Shaping an antibody against an Lsm C-terminal domain-containing protein

This site on an Lsm C-terminal domain-containing protein from Nitrososphaerota mixes greasy valine, proline, phenylalanine and methionine side chains with charged ones, across helices and loops. An antibody must cover the nonpolar surface while compensating any polar groups it strips of water.

Target sequence: MSSLVEKKYIEELSSIVGKRVRVDTEEGEVEGTLIAVDPLLNLIIEIKAETTIRIVYSSKVVKKITLLEELFDLKGLADRLNKVFPNMVKLREDIGAIIVMDKIKVTKSGVVEGTGPSAEKVKQVYDAYLQELKSKKE

Starting antibody variable domains: VH: EVQLVESGGGLVQPGGSLRLSCAASGFTDDDYFIHWVRQAPGKGLEWVASIYIKELITYYADSVKGRFTISADTSKNTAYLQMNSLRAEDTAVYYCARGPADSFLDSSDDVYWGQGTLVTVSS VL: DIQMTQSPSSLSASVGDRVTITCRASQSIGKWLAWYQQKPGKAPKLLIYSASNLQSGVPSRFSGSRSGTDFTLTISSLQPEDFATYYCQQGFSALLTFGQGTKVEIK

This is the structural model for those sequences.
Amino acid sequence: MSSLVEKKYIEELSSIVGKRVRVDTEEGEVEGTLIAVDPLLNLIIEIKAETTIRIVYSSKVVKKITLLEELFDLKGLADRLNKVFPNMVKLREDIGAIIVMDKIKVTKSGVVEGTGPSAEKVKQVYDAYLQELKSKKE
Amino acid sequence: EVQLVESGGGLVQPGGSLRLSCAASGFTDDDYFIHWVRQAPGKGLEWVASIYIKELITYYADSVKGRFTISADTSKNTAYLQMNSLRAEDTAVYYCARGPADSFLDSSDDVYWGQGTLVTVSS
Amino acid sequence: DIQMTQSPSSLSASVGDRVTITCRASQSIGKWLAWYQQKPGKAPKLLIYSASNLQSGVPSRFSGSRSGTDFTLTISSLQPEDFATYYCQQGFSALLTFGQGTKVEIK
């Protein structure tokens, strides 16, 4: 690579650090937060579940990295929720959340507060939205 | 015992107005919906309007928006359907129903229906 | 709006027959579908909630099932008291909708 092309490539890679990505390997795909990446595509992904884990991938096993965060649109999810719960959906962009029926909180990570049938409906809408995004990328 | 009783039905001319009442008894909370569902003679069930009692949030079918208003007086445990600009196609038996807040009408032991009240819109 | 397409519009059957009524949603509604029974001059009666759960006091010959957006009410052995009209109703959206109904007549 020329010095100019290499600099641009590094700048673009650096811009996606801290964002959600999907890493495709021959054994499958993993979704998580990109913690680090180098120009050869050695990378570190953080996955938050019941525990937080970090996975280091050698570039030799990585086939593709897909930036996910730009496709998730909290307002888009809120619009879909409003079709189910009209006038009961409050978009709180200041905290990165949607509040449904003043008791169910959902973020880009899913339903984080609330239980019962309404929370199940909110989770169903969230899951459908995620599936919609996956279909558009593939 | 839990009961819902509709009243206020009758004969009215096109363009006229009528107010239906749904009196509820046997309930002790406010975390529920009241729904109005109508049935024209020989026809199926059609949802008309709903009110969430706790927050007084209202919903309307497109066929009645701008003409019908659902409201409630929680001190009297009564919901109302104000029907204005009535048309012949509004002729129906009007039922009120109670459903739980978090599942609307699709829930186990918290769904109750009134007996219905007949509204006839005819010249 | 979520449209509920119910079929058939009517059917005739004998006591003891297995009866199947179907309802299709115009979009995904999950499990949030109810089945109602209505007899002439009476208010609707809830039979099945959340697609497959039998309401308290409803005979076990009634059952509901779901496959995607297709929902089925089954009466395993039709009884004389089952002469009625049956409605599906989606409860996924606060803007409720009913199917057009199925009239079950006893031969």

Numbering is sequential along each chain. All structures and outcomes here are computed predictions, not laboratory measurements. Each variant is made from, and compared with, the best design so far, called the incumbent.

What happens on changing heavy-chain tyrosine 59 to tryptophan and light-chain alanine 94 to isoleucine?

Prediction: The pair is expected to boost binding, and becomes the incumbent. Heavy-chain Trp59 keeps tyrosine's hydrogen bond to the target's Pro86 backbone and its packing against Pro86 and Met88. Light-chain Ile94 retains a backbone hydrogen bond with target Val84 and adds contact with Pro86. Fuller nonpolar coverage may help, but this variant cannot separate the changes.

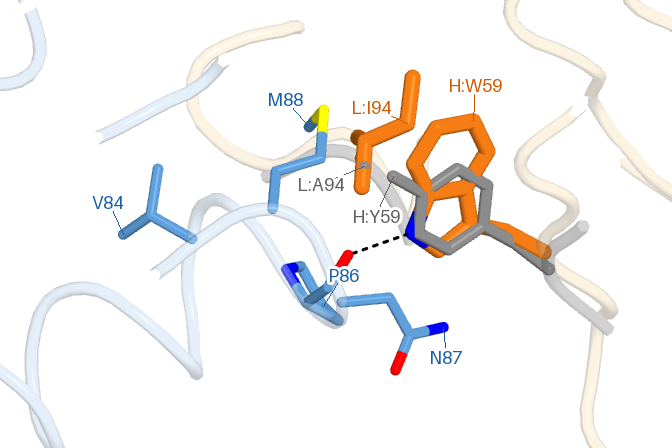
Heavy-chain tyrosine 59 to tryptophan and light-chain alanine 94 to isoleucine, with old side chains gray, new ones orange, and target Val84, Pro86, Asn87 and Met88 blue. Here and below, any dashes link polar atoms that lie close in one sampled model; the text counts only contacts that most of the models share.

How does light-chain tryptophan 32 to leucine fare?

Prediction: The modelled interaction gets much weaker. Tryptophan lies against target Pro117, Glu120 and Lys121 and hydrogen-bonds to Gln124, whereas the leucine variant cannot be placed reliably. The broad ring probably matters here.

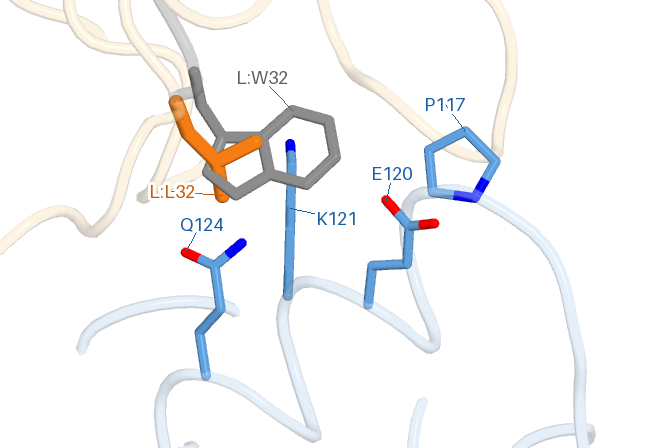
Light-chain tryptophan 32 to leucine, with target Pro117, Glu120, Lys121 and Gln124.

What about light-chain phenylalanine 92 to tyrosine?

Prediction: This change is expected to hurt. Both rings contact target Val84, Lys121, Gln124 and Val125, though heavy-chain Asp106 loses its salt bridge to target Lys121. The added hydroxyl may sit poorly near the valines, but the contacts leave the cause open.

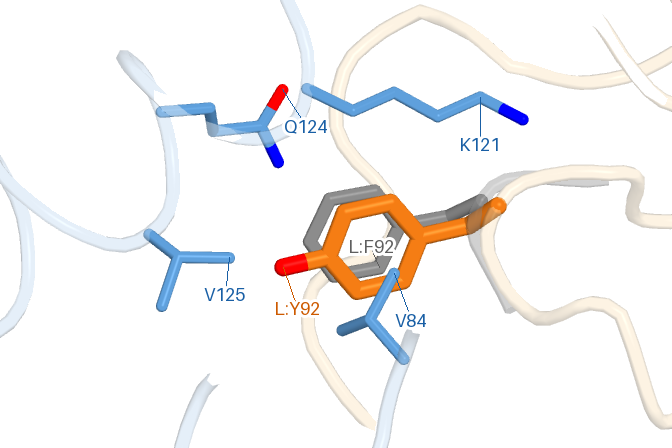
Light-chain phenylalanine 92 to tyrosine, with target Val84, Lys121, Gln124 and Val125.

What follows from heavy-chain aspartate 106 to asparagine?

Prediction: Modelled binding stays about the same, and the incumbent stands. The neutral amide gives up the salt bridge to target Lys121, suggesting that this particular pairing contributes little.

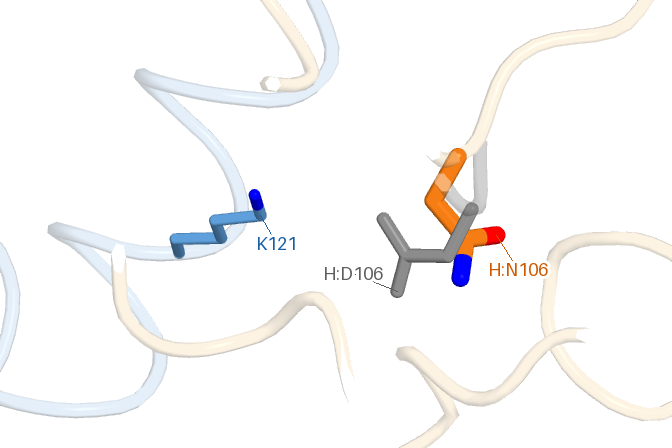
Heavy-chain aspartate 106 to asparagine, with target Lys121.

What does light-chain tryptophan 32 to glutamate do?

Prediction: It is predicted to diminish binding sharply. No dependable bound arrangement emerges. Although target Lys121 offers an opposite charge, a carboxylate apparently cannot replace a ring spanning that lysine, Pro117 and Glu120.

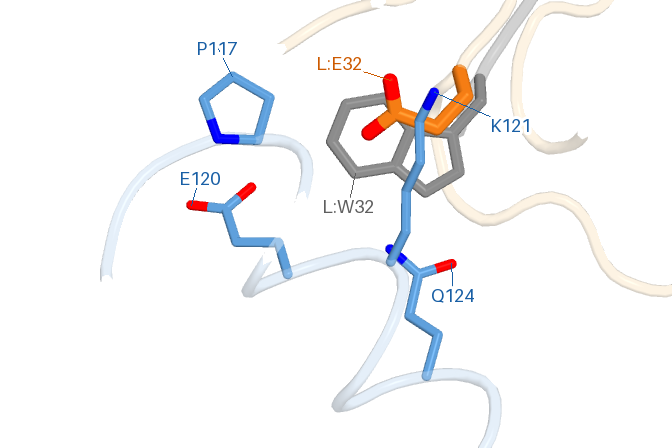
Light-chain tryptophan 32 to glutamate, with target Pro117, Glu120, Lys121 and Gln124.

How does heavy-chain isoleucine 57 to valine compare?

Prediction: The predicted effect is neutral, so isoleucine stays. It only grazes target Asn87 and Met88, and valine still grazes Asn87, so there seems little packing to lose.

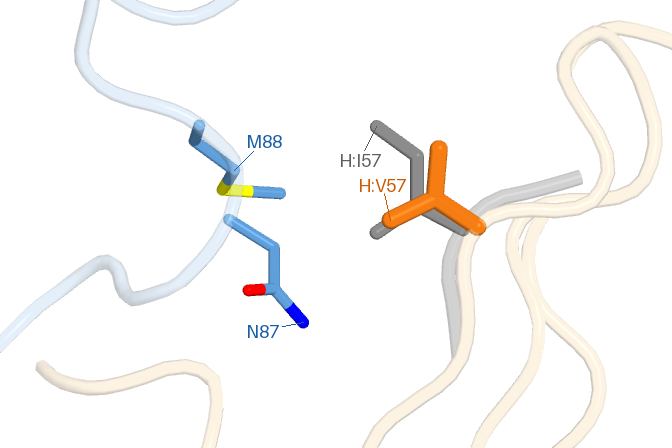
Heavy-chain isoleucine 57 to valine, with target Asn87 and Met88.

And light-chain leucine 95 to glutamine?

Prediction: This variant is predicted to bind worse. Leucine rests against target Pro86, which glutamine hardly reaches. A polar amide is probably a poor partner for proline's hydrocarbon ring.

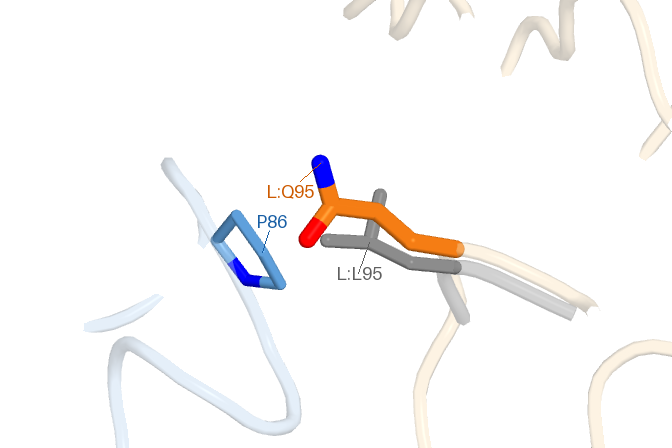
Light-chain leucine 95 to glutamine, with target Pro86.

What comes of pairing heavy-chain tyrosine 52 to threonine with light-chain isoleucine 94 to arginine?

Prediction: Expected binding is essentially unchanged, and neither change is kept. Heavy-chain Thr52 brushes target Met88, where tyrosine had no steady contact. Light-chain Arg94 keeps the backbone bond and adds packing against target Phe85 and Met88, but heavy-chain Trp59 loses its hold on target Pro86. Gains and losses may cancel.

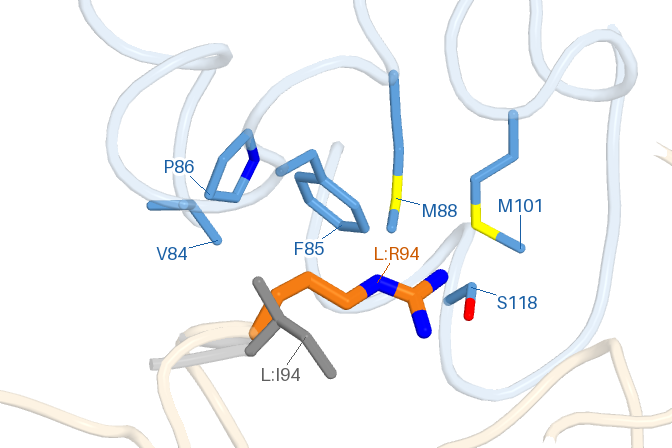
Light-chain isoleucine 94 to arginine, with target residues including Val84, Phe85, Pro86 and Met88.

What is the effect of heavy-chain tyrosine 52 to phenylalanine?

Prediction: The modelled interaction gets stronger, making this the incumbent. Neither ring contacts the target steadily, so direct contacts do not explain the gain. Light-chain Ser93 gains packing against target Val84 and a hydrogen bond to its backbone, so removing the hydroxyl may act indirectly.

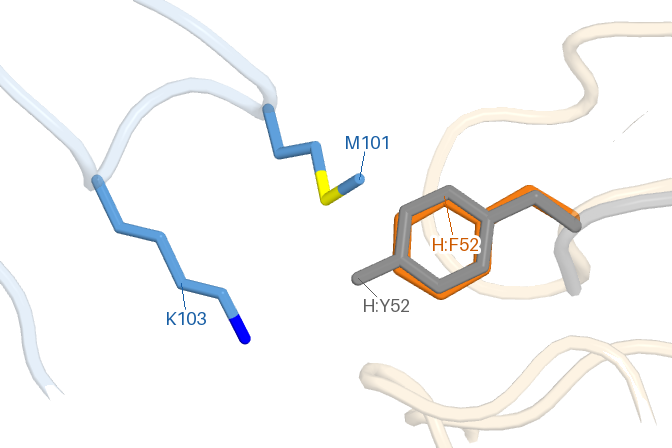
Heavy-chain tyrosine 52 to phenylalanine, with target Met101 and Lys103.

What happens on returning heavy-chain tryptophan 59 to tyrosine?

Prediction: The predicted effect is strongly negative. Tyrosine makes the same kinds of contact with target Pro86 and Met88, but light-chain Ser93 shifts its hydrogen bond from target Val84 to Lys83, and heavy-chain Ser107 leaves target Pro117. The larger ring may seat the whole interface better, and plausibly contributed to the first variant's gain.

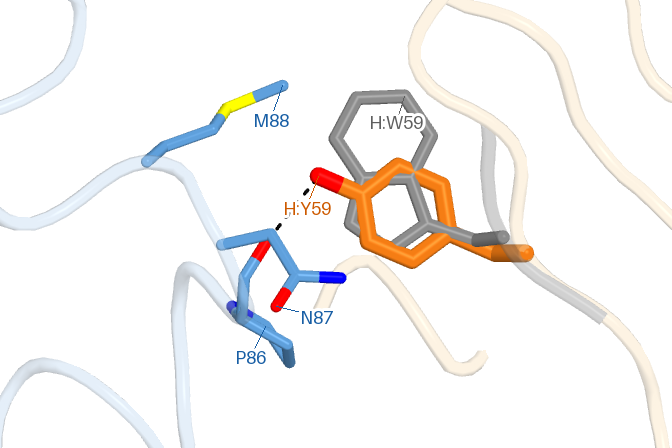
Heavy-chain tryptophan 59 to tyrosine, with target Pro86, Asn87 and Met88.

How does light-chain leucine 95 to valine turn out?

Prediction: It is expected to hurt greatly. Valine is nonpolar but shorter, and only skims target Pro86. Together with the glutamine result, this suggests that the position needs both reach and hydrophobicity.

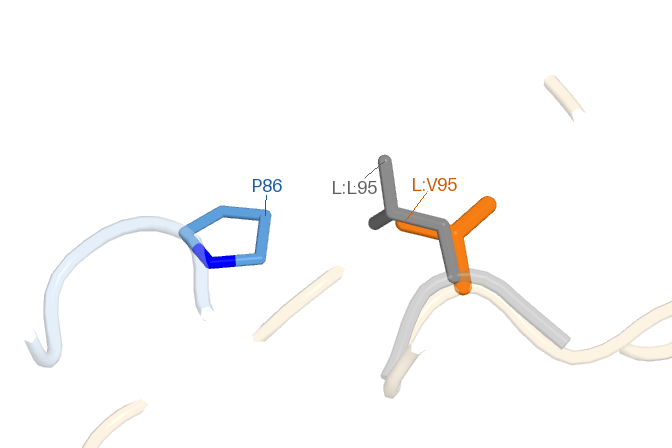
Light-chain leucine 95 to valine, with target Pro86.

What about light-chain phenylalanine 92 to isoleucine?

Prediction: The variant is predicted to bind far worse. Phenylalanine nestles among target Val84, Lys121, Gln124 and Val125; with isoleucine, the modelled placement becomes uncertain. Hydrophobicity alone seems insufficient without the flat ring.

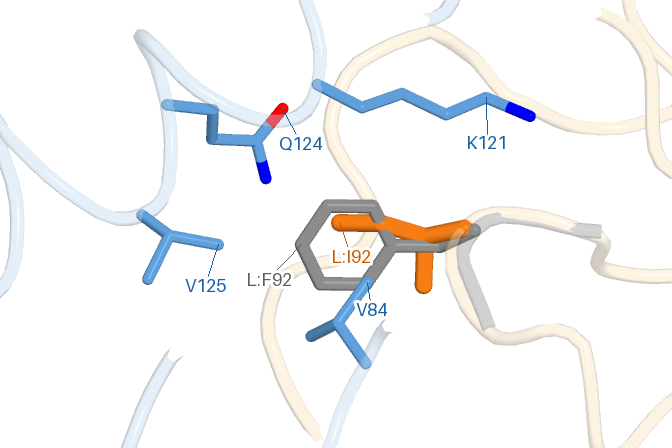
Light-chain phenylalanine 92 to isoleucine, with target Val84, Lys121, Gln124 and Val125.

Where does heavy-chain aspartate 102 to phenylalanine lead?

Prediction: This is predicted to diminish binding substantially. The residue leaves target Pro117 for Phe85 and Met101, while heavy-chain Phe104 loses contact with target Phe85. The new ring may displace a neighbour that already serves that patch.

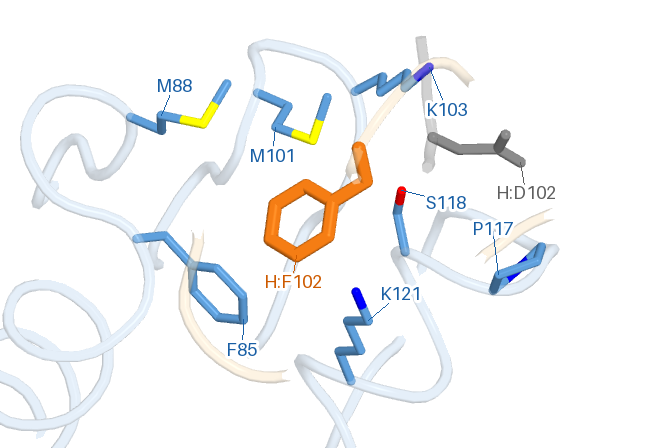
Heavy-chain aspartate 102 to phenylalanine, with target residues including Phe85, Met101, Pro117 and Ser118.

How do heavy-chain glutamate 55 to aspartate and heavy-chain leucine 105 to tyrosine fare together?

Prediction: The modelled interaction gets weaker. The shorter acid remains near the like charge of target Asp102, and neither residue at heavy-chain position 105 makes steady contact. Light-chain Ser93 loses its hydrogen bond to target Val84, among other shifts, but neither change can be singled out.

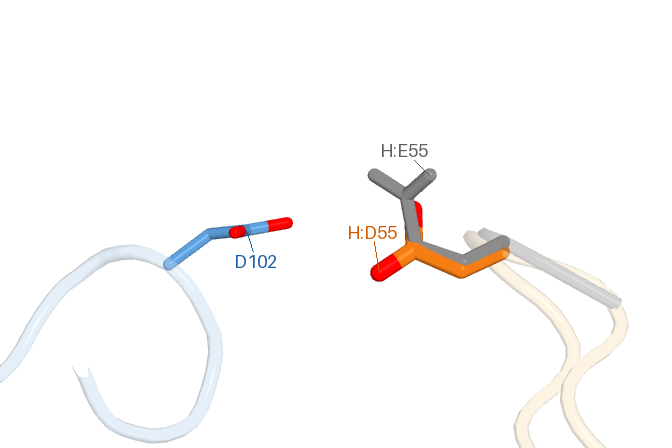
Heavy-chain glutamate 55 to aspartate, with target Asp102.

And heavy-chain threonine 58 to serine with heavy-chain phenylalanine 104 to methionine?

Prediction: The predicted effect is negative. Serine loses the hydrogen bond that threonine's backbone makes to target Asn87. Methionine gives up the ring's packing against target Phe85 and Met101 and merely brushes Lys121. Either loss could be responsible.

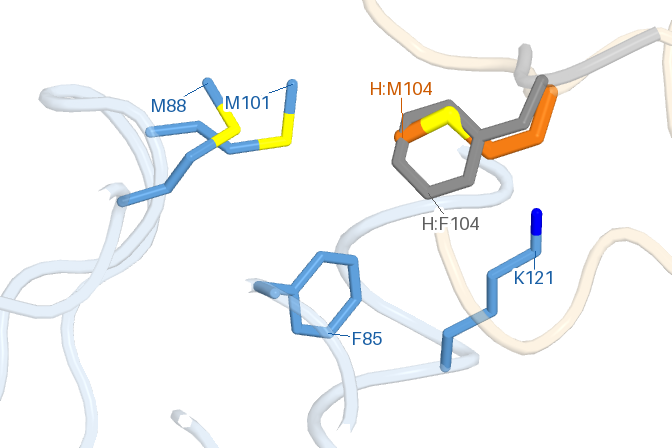
Heavy-chain phenylalanine 104 to methionine, with target Phe85, Met88, Met101 and Lys121.

What does light-chain glycine 91 to aspartate do?

Prediction: It is expected to help, and joins the incumbent. Aspartate keeps the backbone hydrogen bond to target Lys121 and adds a salt bridge to it, while heavy-chain Asp106 loses its own. This may be a better place from which to pair with the lysine. Heavy-chain Asp102 also gains a hydrogen bond to target Ser118.

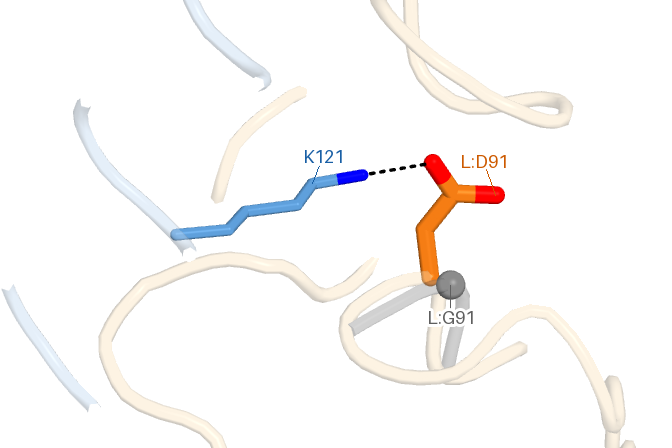
Light-chain glycine 91 to aspartate, with target Lys121.

What results from light-chain isoleucine 29 to glutamate plus light-chain glycine 30 to asparagine?

Prediction: The pair is predicted to bind much worse. Both original residues graze target Gln124; glutamate gains a backbone hydrogen bond to it, while asparagine makes no lasting contact. Heavy-chain contacts with target Asn87, Met101 and Ser118 are lost. Either change might reshape the loop and tilt the antibody.

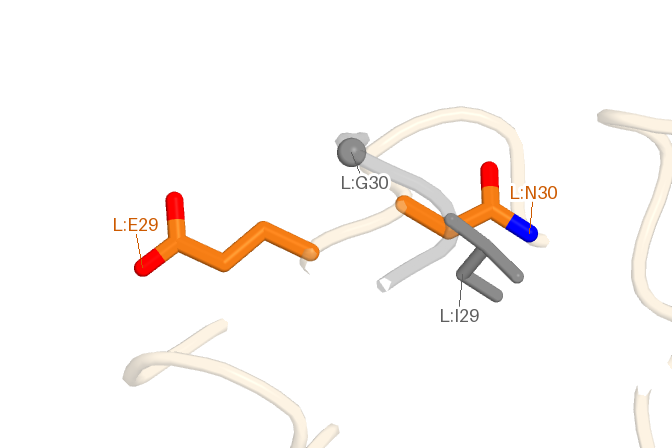
Light-chain isoleucine 29 to glutamate and glycine 30 to asparagine, with the old binder laid onto the new pose.

The best design overall carries heavy-chain Phe52 and Trp59 with light-chain Asp91 and Ile94. It is predicted to bind far better than the start, with moderate confidence in the modelled interface.

Final sequence: VH: EVQLVESGGGLVQPGGSLRLSCAASGFTDDDYFIHWVRQAPGKGLEWVASIFIKELITWYADSVKGRFTISADTSKNTAYLQMNSLRAEDTAVYYCARGPADSFLDSSDDVYWGQGTLVTVSS VL: DIQMTQSPSSLSASVGDRVTITCRASQSIGKWLAWYQQKPGKAPKLLIYSASNLQSGVPSRFSGSRSGTDFTLTISSLQPEDFATYYCQQDFSILLTFGQGTKVEIK

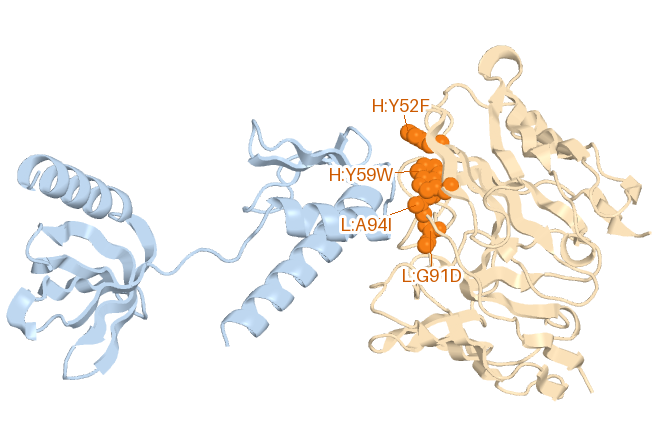
The whole final complex, with the target pale blue, the binder pale orange and side chains that differ from the start as orange spheres.

What does this target want from a binder?

Around target Pro86, the predictions favor tryptophan at heavy-chain position 59 and leucine's nonpolar reach at light-chain position 95, with light-chain position 94 bonding to target Val84 through its backbone. Along the target helix bearing Lys121, they favor the aromatic rings of light-chain Trp32 and Phe92 and an acid at light-chain position 91. They also prefer phenylalanine to tyrosine at heavy-chain position 52 and, less certainly, keeping heavy-chain Phe104 against target Phe85 and Met101.

Heavy-chain positions 57 and 106 appear to tolerate conservative changes. The predictions argue against replacing those light-chain rings with nonaromatic side chains, adding polarity at light-chain positions 92 or 95, shortening light-chain Leu95, and putting a bulky ring in place of heavy-chain Asp102.